# A helical minibinder against a polynucleotide-associated enzyme

An isoleucine on one of the target's strands sits where the starting binder's second and third helices meet. The target is a nucleoprotein/polynucleotide-associated enzyme from Gammaproteobacteria, and the binder has 81 residues. All structures and outcomes here are computed predictions, not measurements.

Target sequence: MEENKKAQLERDKQLSEQQKQATLAKEYKAQVKQLIEMNKIDISKGNIGFNFTDNNLIKKIDVDKLTQTQLINGRLAIARLSVDSNGESQYAIIPASVADKIAQRDASSIVLNSALSQEEQDEDDPYADFKVPDDLMW

Starting binder: SSSKKKKAKLKKIRRRLLKLLKKYAEAAPDEIKDFFEQLYNEVKNSDDADDEDILANFIFFFKQQRRVFRRLLREKKKKKQ

Here is the predicted structure of the unmutated complex.
Amino acid sequence: MEENKKAQLERDKQLSEQQKQATLAKEYKAQVKQLIEMNKIDISKGNIGFNFTDNNLIKKIDVDKLTQTQLINGRLAIARLSVDSNGESQYAIIPASVADKIAQRDASSIVLNSALSQEEQDEDDPYADFKVPDDLMW
Amino acid sequence: SSSKKKKAKLKKIRRRLLKLLKKYAEAAPDEIKDFFEQLYNEVKNSDDADDEDILANFIFFFKQQRRVFRRLLREKKKKKQ
């Protein structure tokens, strides 16, 4: 009798914790969407194709020169805003500091954040000597 | 600097990028080989690939794919040990 009541109380505790976690996850998704929407920059006048990768696919987003420079130097990041019913992703460009906040809640929403990328330190690259000159990039 | 000097420098950088892309495409695992091949073709066939802004985007994207390639090499070395 006491053992059955104790087992039921443990199940109720587990269910309450699962509901709390589900509510928290829903709140994080809403916060991520709002952070992206409130902080995205206007790229409607962009005419420079900027390549990036999402889900092993090469994607392109048109940006202006200032945005290009800021993406390259790590001040801006690319976030996935939504995936529609056809599987097409919608992207937004946001400040890197906002991307850090988003990644704490849902890292999968950030598809490019060069400010968080570390320099490659792998000595096993057989083509390390064929580095692209960086003087053009800076 | 003169526009002619800068254009010649950009042409040299584009040629070096093409050589690197071909070497990485030949060495890359199948998972990312298509990325290097596709970028090679974009740089080779683009009429404005000598434009500073366009070339900078190609170089940045190459560096991103190189990071993935280097990560895959590290992961293969770890699993062999």

That isoleucine, I58, lies beside target strand residues I48 to T53. Binder helix 3 also meets the target helix bearing K65, Q68 and I72, and joins helix 1 against the target's acidic C-terminal tail. Each trial edits the parent sequence, meaning the best design so far.

## The strand patch around target I58

Trial 1 makes A56M, F61M and R74S. Binder A56 grazes target I72, F61 rests on target N51, F52 and I58, and R74 pairs with target E120 and D122. In the prediction, the set appears neutral and is not kept. The binder repositions, M56 meets I72, M61 retains the ring's partners, and S74 loses both salt bridges, so gains and losses may cancel.

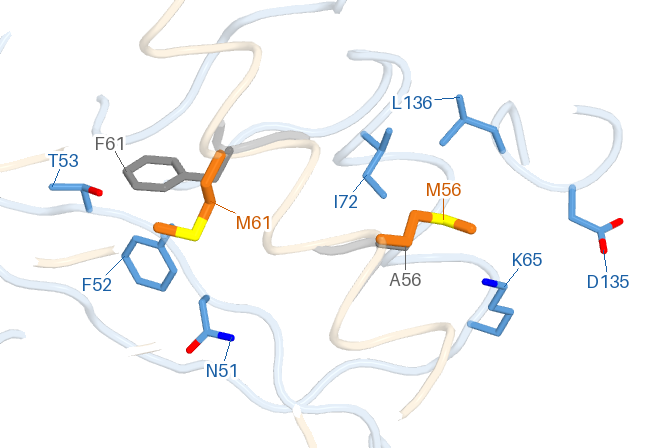
F61M and A56M near target N51, F52 and I72, with the old binder laid onto the new pose, old side chains gray, new ones orange and target residues blue. In every panel, a dashed line is a polar contact in that particular model; the description keeps to bonds found in a majority of the models.

Trial 2 makes F61L alone, replacing the ring on target N51, F52 and I58. Predicted binding comes out about equal to that of the parent sequence, which stays. Leucine reaches the same residues, suggesting that these contacts need no aromatic ring.

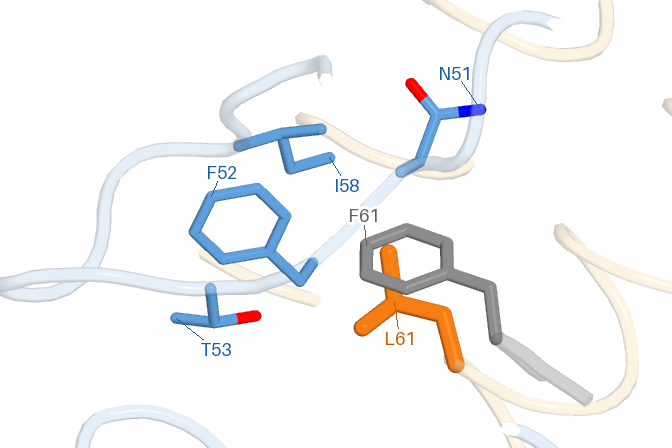
F61L beside target N51, F52, T53 and I58.

Trial 3 combines F35L and V68K. Binder F35 lies against target T53, N56 and I58, while V68 has no regular partner. When these edits are introduced, modelled binding improves, and both are kept. L35 trades I58 for target L57, and K68 only brushes N56. A smaller residue may fit better at 35, though neither edit is tested alone.

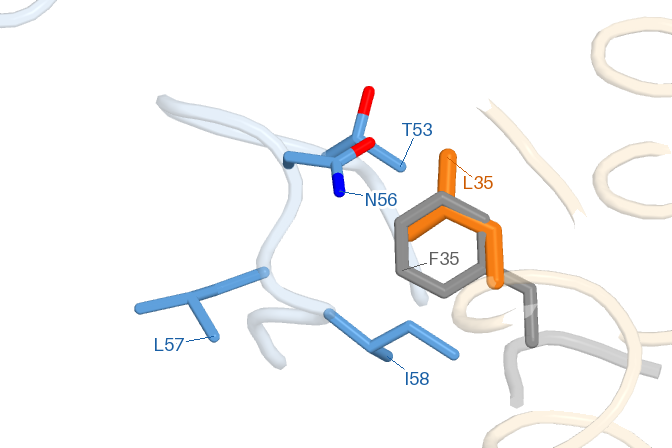
F35L beside target T53, N56, L57 and I58.

Trial 4 makes F61L in the new parent sequence, where F61 touches target N51, F52, T53 and I58. The edit appears to boost predicted binding greatly and is carried forward. L61 keeps all but T53, binder Q38 gains a hydrogen bond to the target N56 backbone, and binder L39 reaches I58. Since this edit was neutral earlier, its benefit depends on trial 3's changes. Perhaps leucines at both 35 and 61 let helix 2 settle closer.

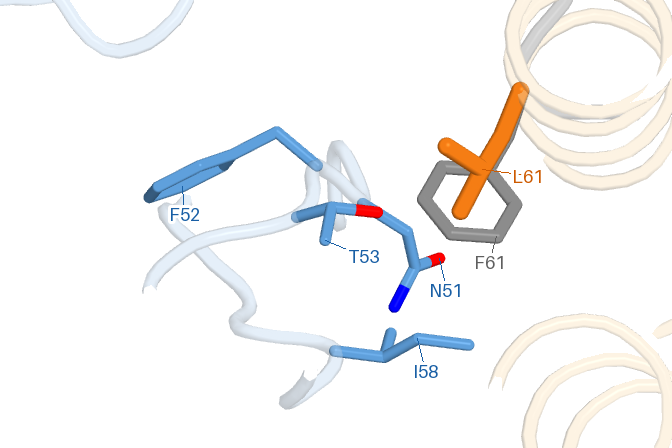
F61L among target N51, F52, T53 and I58.

Trial 5 makes L20Y, K23L and L35A. Binder L20 touches target F130 and V132, K23 touches target Y127, and L35 covers target T53 and N56. Computed binding comes out far weaker, and the edits are dropped. Y20 has no lasting contact, while L23 and A35 only skim the target. Lost packing at both tail and strands is the likely cost.

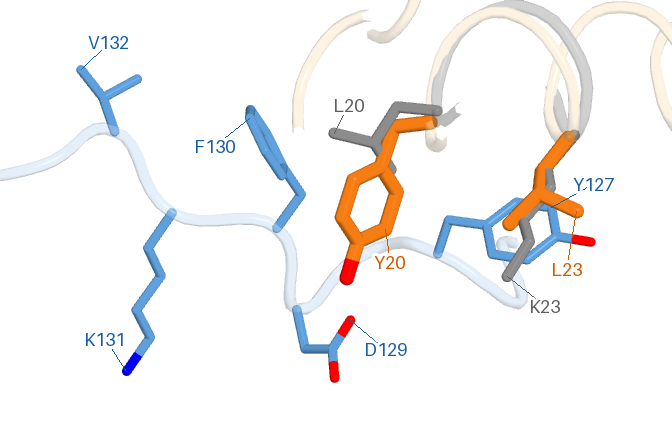
L20Y and K23L near target Y127, F130 and V132.

Trial 6 pairs Q38S with L61D. Binder Q38 hydrogen-bonds to the backbone of target N56 and I58, and L61 sits on target N51, F52 and I58. Predicted binding is greatly weakened, so the parent sequence stands. S38 loses the backbone bonds. D61 keeps F52 and bonds to target T53, but probably pays for placing a charge in a largely nonpolar patch.

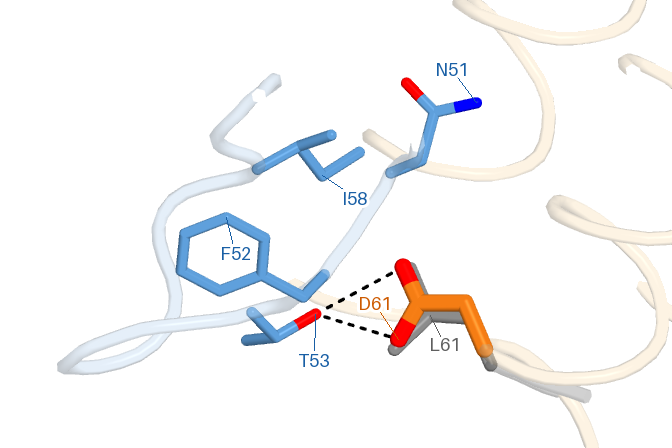
L61D beside target N51, F52, T53 and I58.

## The acidic tail and its nonpolar residues

Trial 7 makes L35E and R70M. Binder L35 contacts target T53 and N56, and R70 forms a salt bridge with target D125. The pair appears to compromise modelled binding and is discarded. E35 keeps its neighbours, while M70 meets target Y127 in an altered pose. Losing a positive charge beside the acidic tail may be responsible, although E35 could contribute.

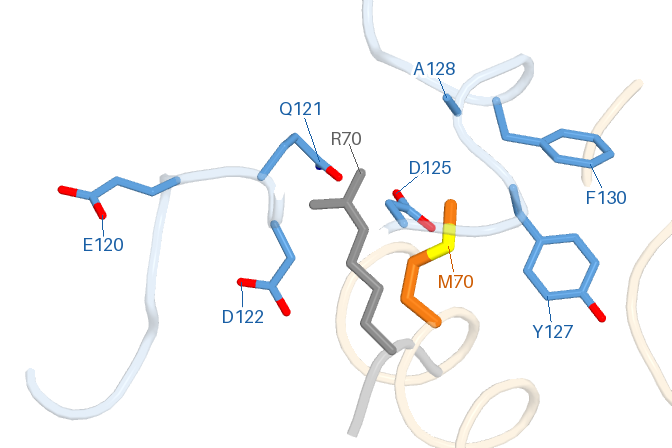
R70M near target E120, D122, D125 and Y127.

Trial 8 makes L61A and R66L. Binder L61 covers target N51, F52 and I58, and R66 lightly contacts target D125. Predicted binding comes out weaker, and neither edit is kept. The binder moves, with L66 finding target F130, K131 and V132. A61 retains only N51, so alanine is probably too small for the strand patch.

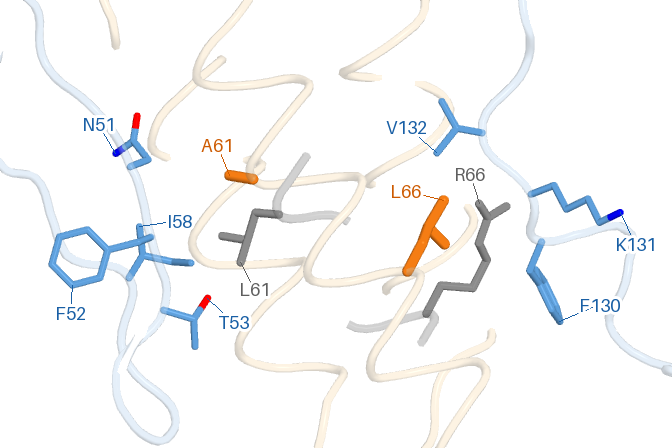
L61A and R66L with target N51, F52, I58, F130 and V132.

## The target helix and neighbouring strand

Trial 9 combines E42I, A56E and L73I. Binder E42 grazes target N51, A56 touches target M137, and L73 touches target D124. When these enter the parent sequence, computed binding improves, and all are retained. I42 rests on target I58, and I73 loses contact. E56 forms a salt bridge with target K65, hydrogen-bonds to Q68 and lies against I72. Both the nonpolar cover and the charge pairing plausibly help.

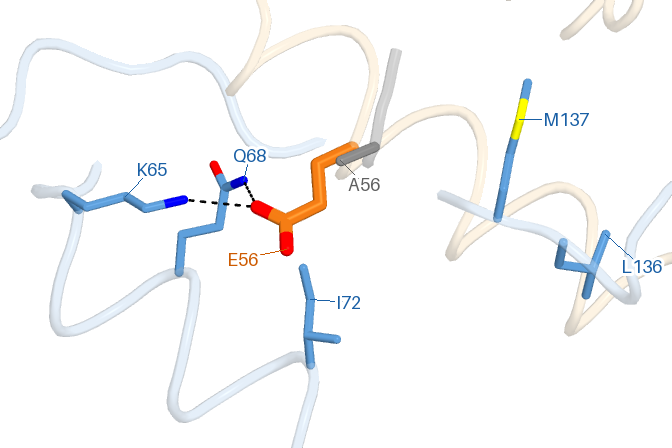
A56E beside target K65, Q68 and I72.

Trial 10 makes D53N and R67T. Binder D53 touches target I48 and pairs with K65, while R67 contacts target S117 and the Q118 backbone. The edits appear neutral in the prediction and are not adopted. T67 disengages, and N53 replaces the salt bridge with a hydrogen bond to K65, which may be an adequate substitute.

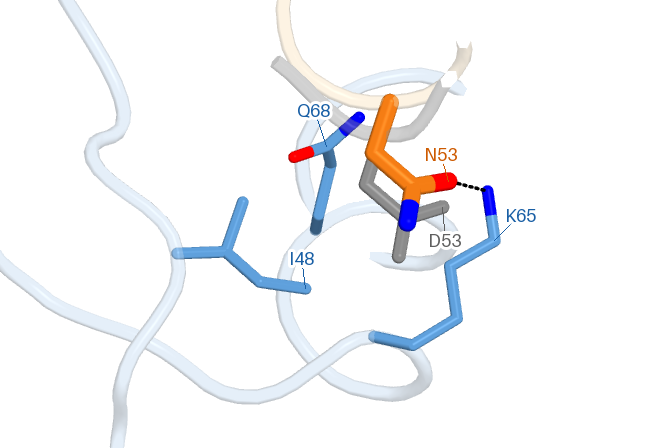
D53N beside target I48, K65 and Q68.

Trial 11 makes I13M, E56K and N57H. Binder I13 has no regular partner, E56 engages target K65, Q68 and I72, and N57 bonds to the backbone and side chain of target N51. Modelled binding comes out weaker, and the set is dropped. In a changed pose, M13 meets target L136, K56 turns to target W138, and H57 keeps only the backbone bond to N51. Binder D53 also loses target K65, so lost charge pairing is a likely cause.

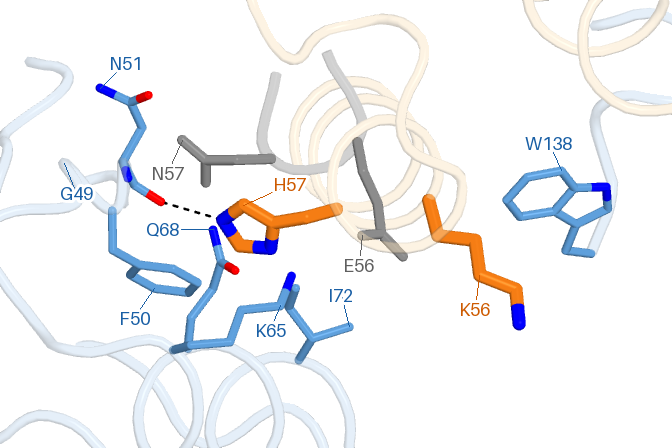
N57H and E56K near target F50, N51, K65 and W138.

Trial 12 makes K23V, A27F and Q38I. Binder K23 touches target F130, A27 touches target Y127, and Q38 bonds to the target backbone at N56 and I58. Predicted binding is weakened, leaving the parent sequence in place. V23 and F27 lose the tail. I38 still touches I58, but its side chain cannot hydrogen-bond. Either loss could matter.

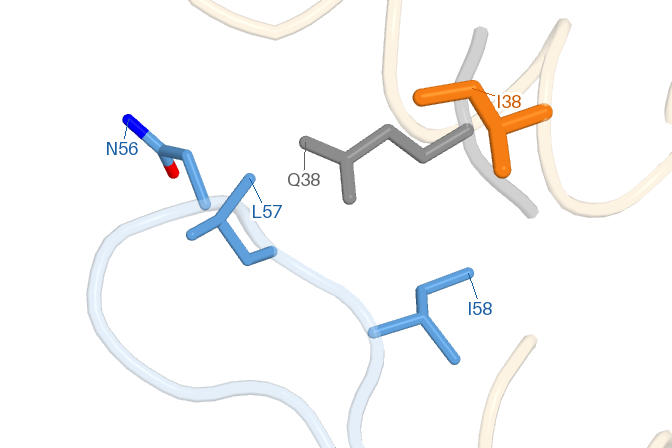
Q38I beside target N56, L57 and I58.

Trial 13 makes E56M, N57Q and R70E, at binder residues that engage target K65, N51 and D125 respectively. The set appears to compromise computed binding severely and is discarded. Q57 preserves the N51 bonds, but M56 exchanges its polar links for contact with target I72 and W138 only, and E70 sits near the like charge of D125. Lost salt bridges and added repulsion probably explain the drop.

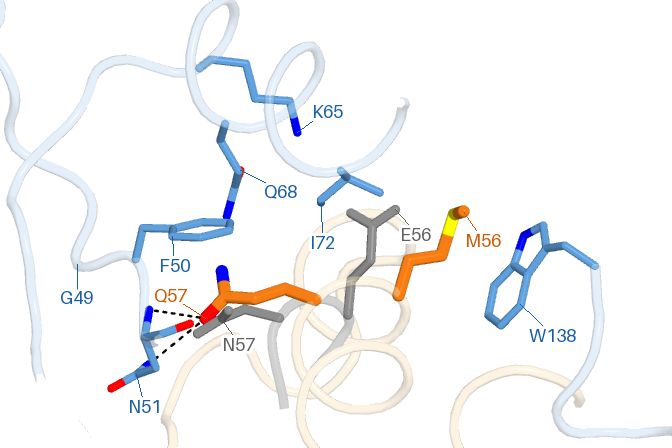
N57Q and E56M near target N51, K65, I72 and W138.

## Across the strands and tail

Trial 14 makes D34K, L61I and F62L. Binder D34 skims target N56, L61 covers target N51, F52 and I58, and F62 grazes target V132. Predicted binding comes out weaker, and the edits are dropped. K34 has no stable partner and L62 settles on V132. I61 keeps only N51, and binder Q38 loses its backbone bonds. Isoleucine, which branches nearer the backbone than leucine, may fit this patch poorly.

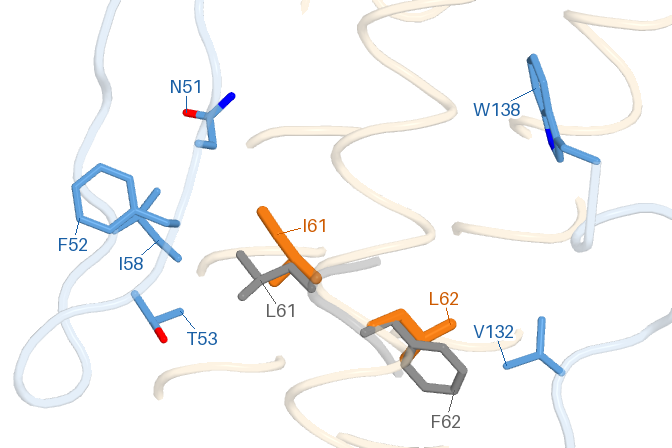
L61I and F62L with target N51, F52, I58 and V132.

Trial 15 makes L20I, Y24F and Q38F. Binder L20 rests on target F130 and V132, Y24 has no consistent contact, and Q38 bonds to the target N56 and I58 backbone. Modelled binding is greatly weakened, so nothing is kept. Neither I20 nor F24 holds the tail, and F38 touches I58 without hydrogen bonds. This again suggests that glutamine matters at 38, though other edits accompany each replacement.

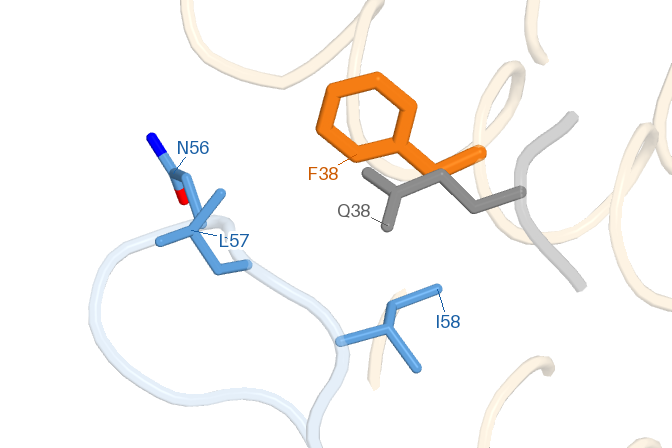
Q38F beside target N56, L57 and I58.

Trial 16 makes I59A, Q64L and Q65I. Binder I59 has no stable partner, Q64 brushes target L112, S114 and S117, and Q65 grazes target I58. The edits appear to boost predicted binding and are kept. The complex rearranges: A59 meets target Y127, I65 rests on target T53, L64 remains peripheral, and binder helix 1 gains contacts with target P126 and F130. The smaller alanine may make room for the tail, but its share cannot be separated.

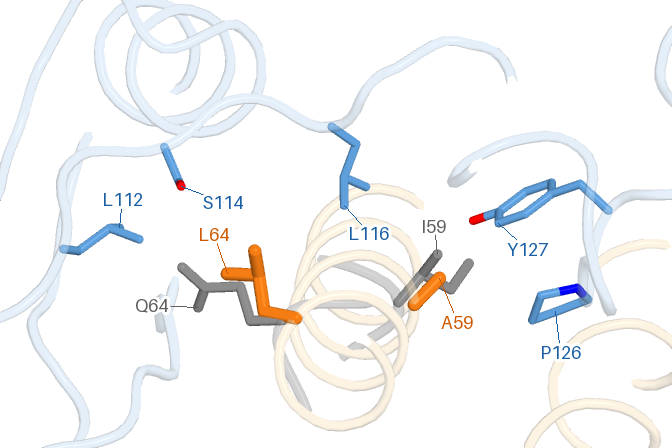
I59A and Q64L near target L112, S114, L116 and Y127, with the old binder laid onto the new pose.

## What the target wants

The best design, from trial 16, is predicted to bind far better than the start. It carries F35L, E42I, A56E, I59A, F61L, Q64L, Q65I, V68K and L73I.

Final binder: SSSKKKKAKLKKIRRRLLKLLKKYAEAAPDEIKDLFEQLYNIVKNSDDADDEDILENFAFLFKLIRRKFRRLIREKKKKKQ

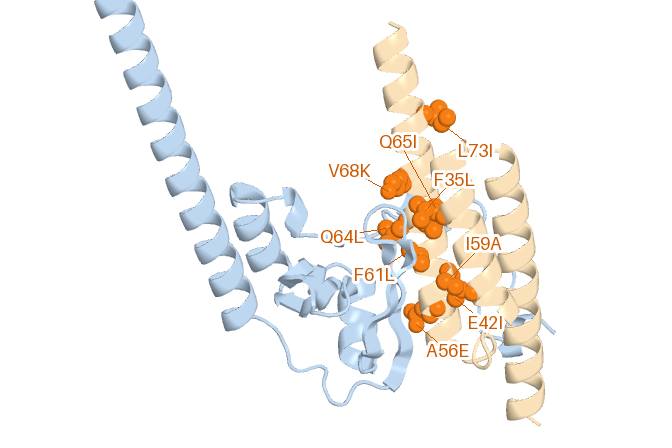
The whole final complex, with the target pale blue, the binder pale orange and side chains that differ from the start as orange spheres.

On the target's strands, the predictions favor medium-sized nonpolar binder residues: L35, I42, I65 and especially L61, the only one whose benefit is isolated, and then only with L35 and K68 present. Beside them, they favor amides at 38 and 57 that hydrogen-bond to the target backbone.

At the target helix, they favor glutamate at binder 56 and aspartate or asparagine at 53, facing target K65 and Q68. The unedited binder F60 covers target F50 and I72. The tail's placement varies, but it appears to suit positive binder residues such as K63 and R70, nonpolar ones such as I13 and L20, and possibly a small residue at 59.

The predictions argue against aspartate, alanine or isoleucine at binder 61, replacing Q38 or L20, and removing or reversing the charges at 56 and 70. Each of these cautions comes from edits made in combination.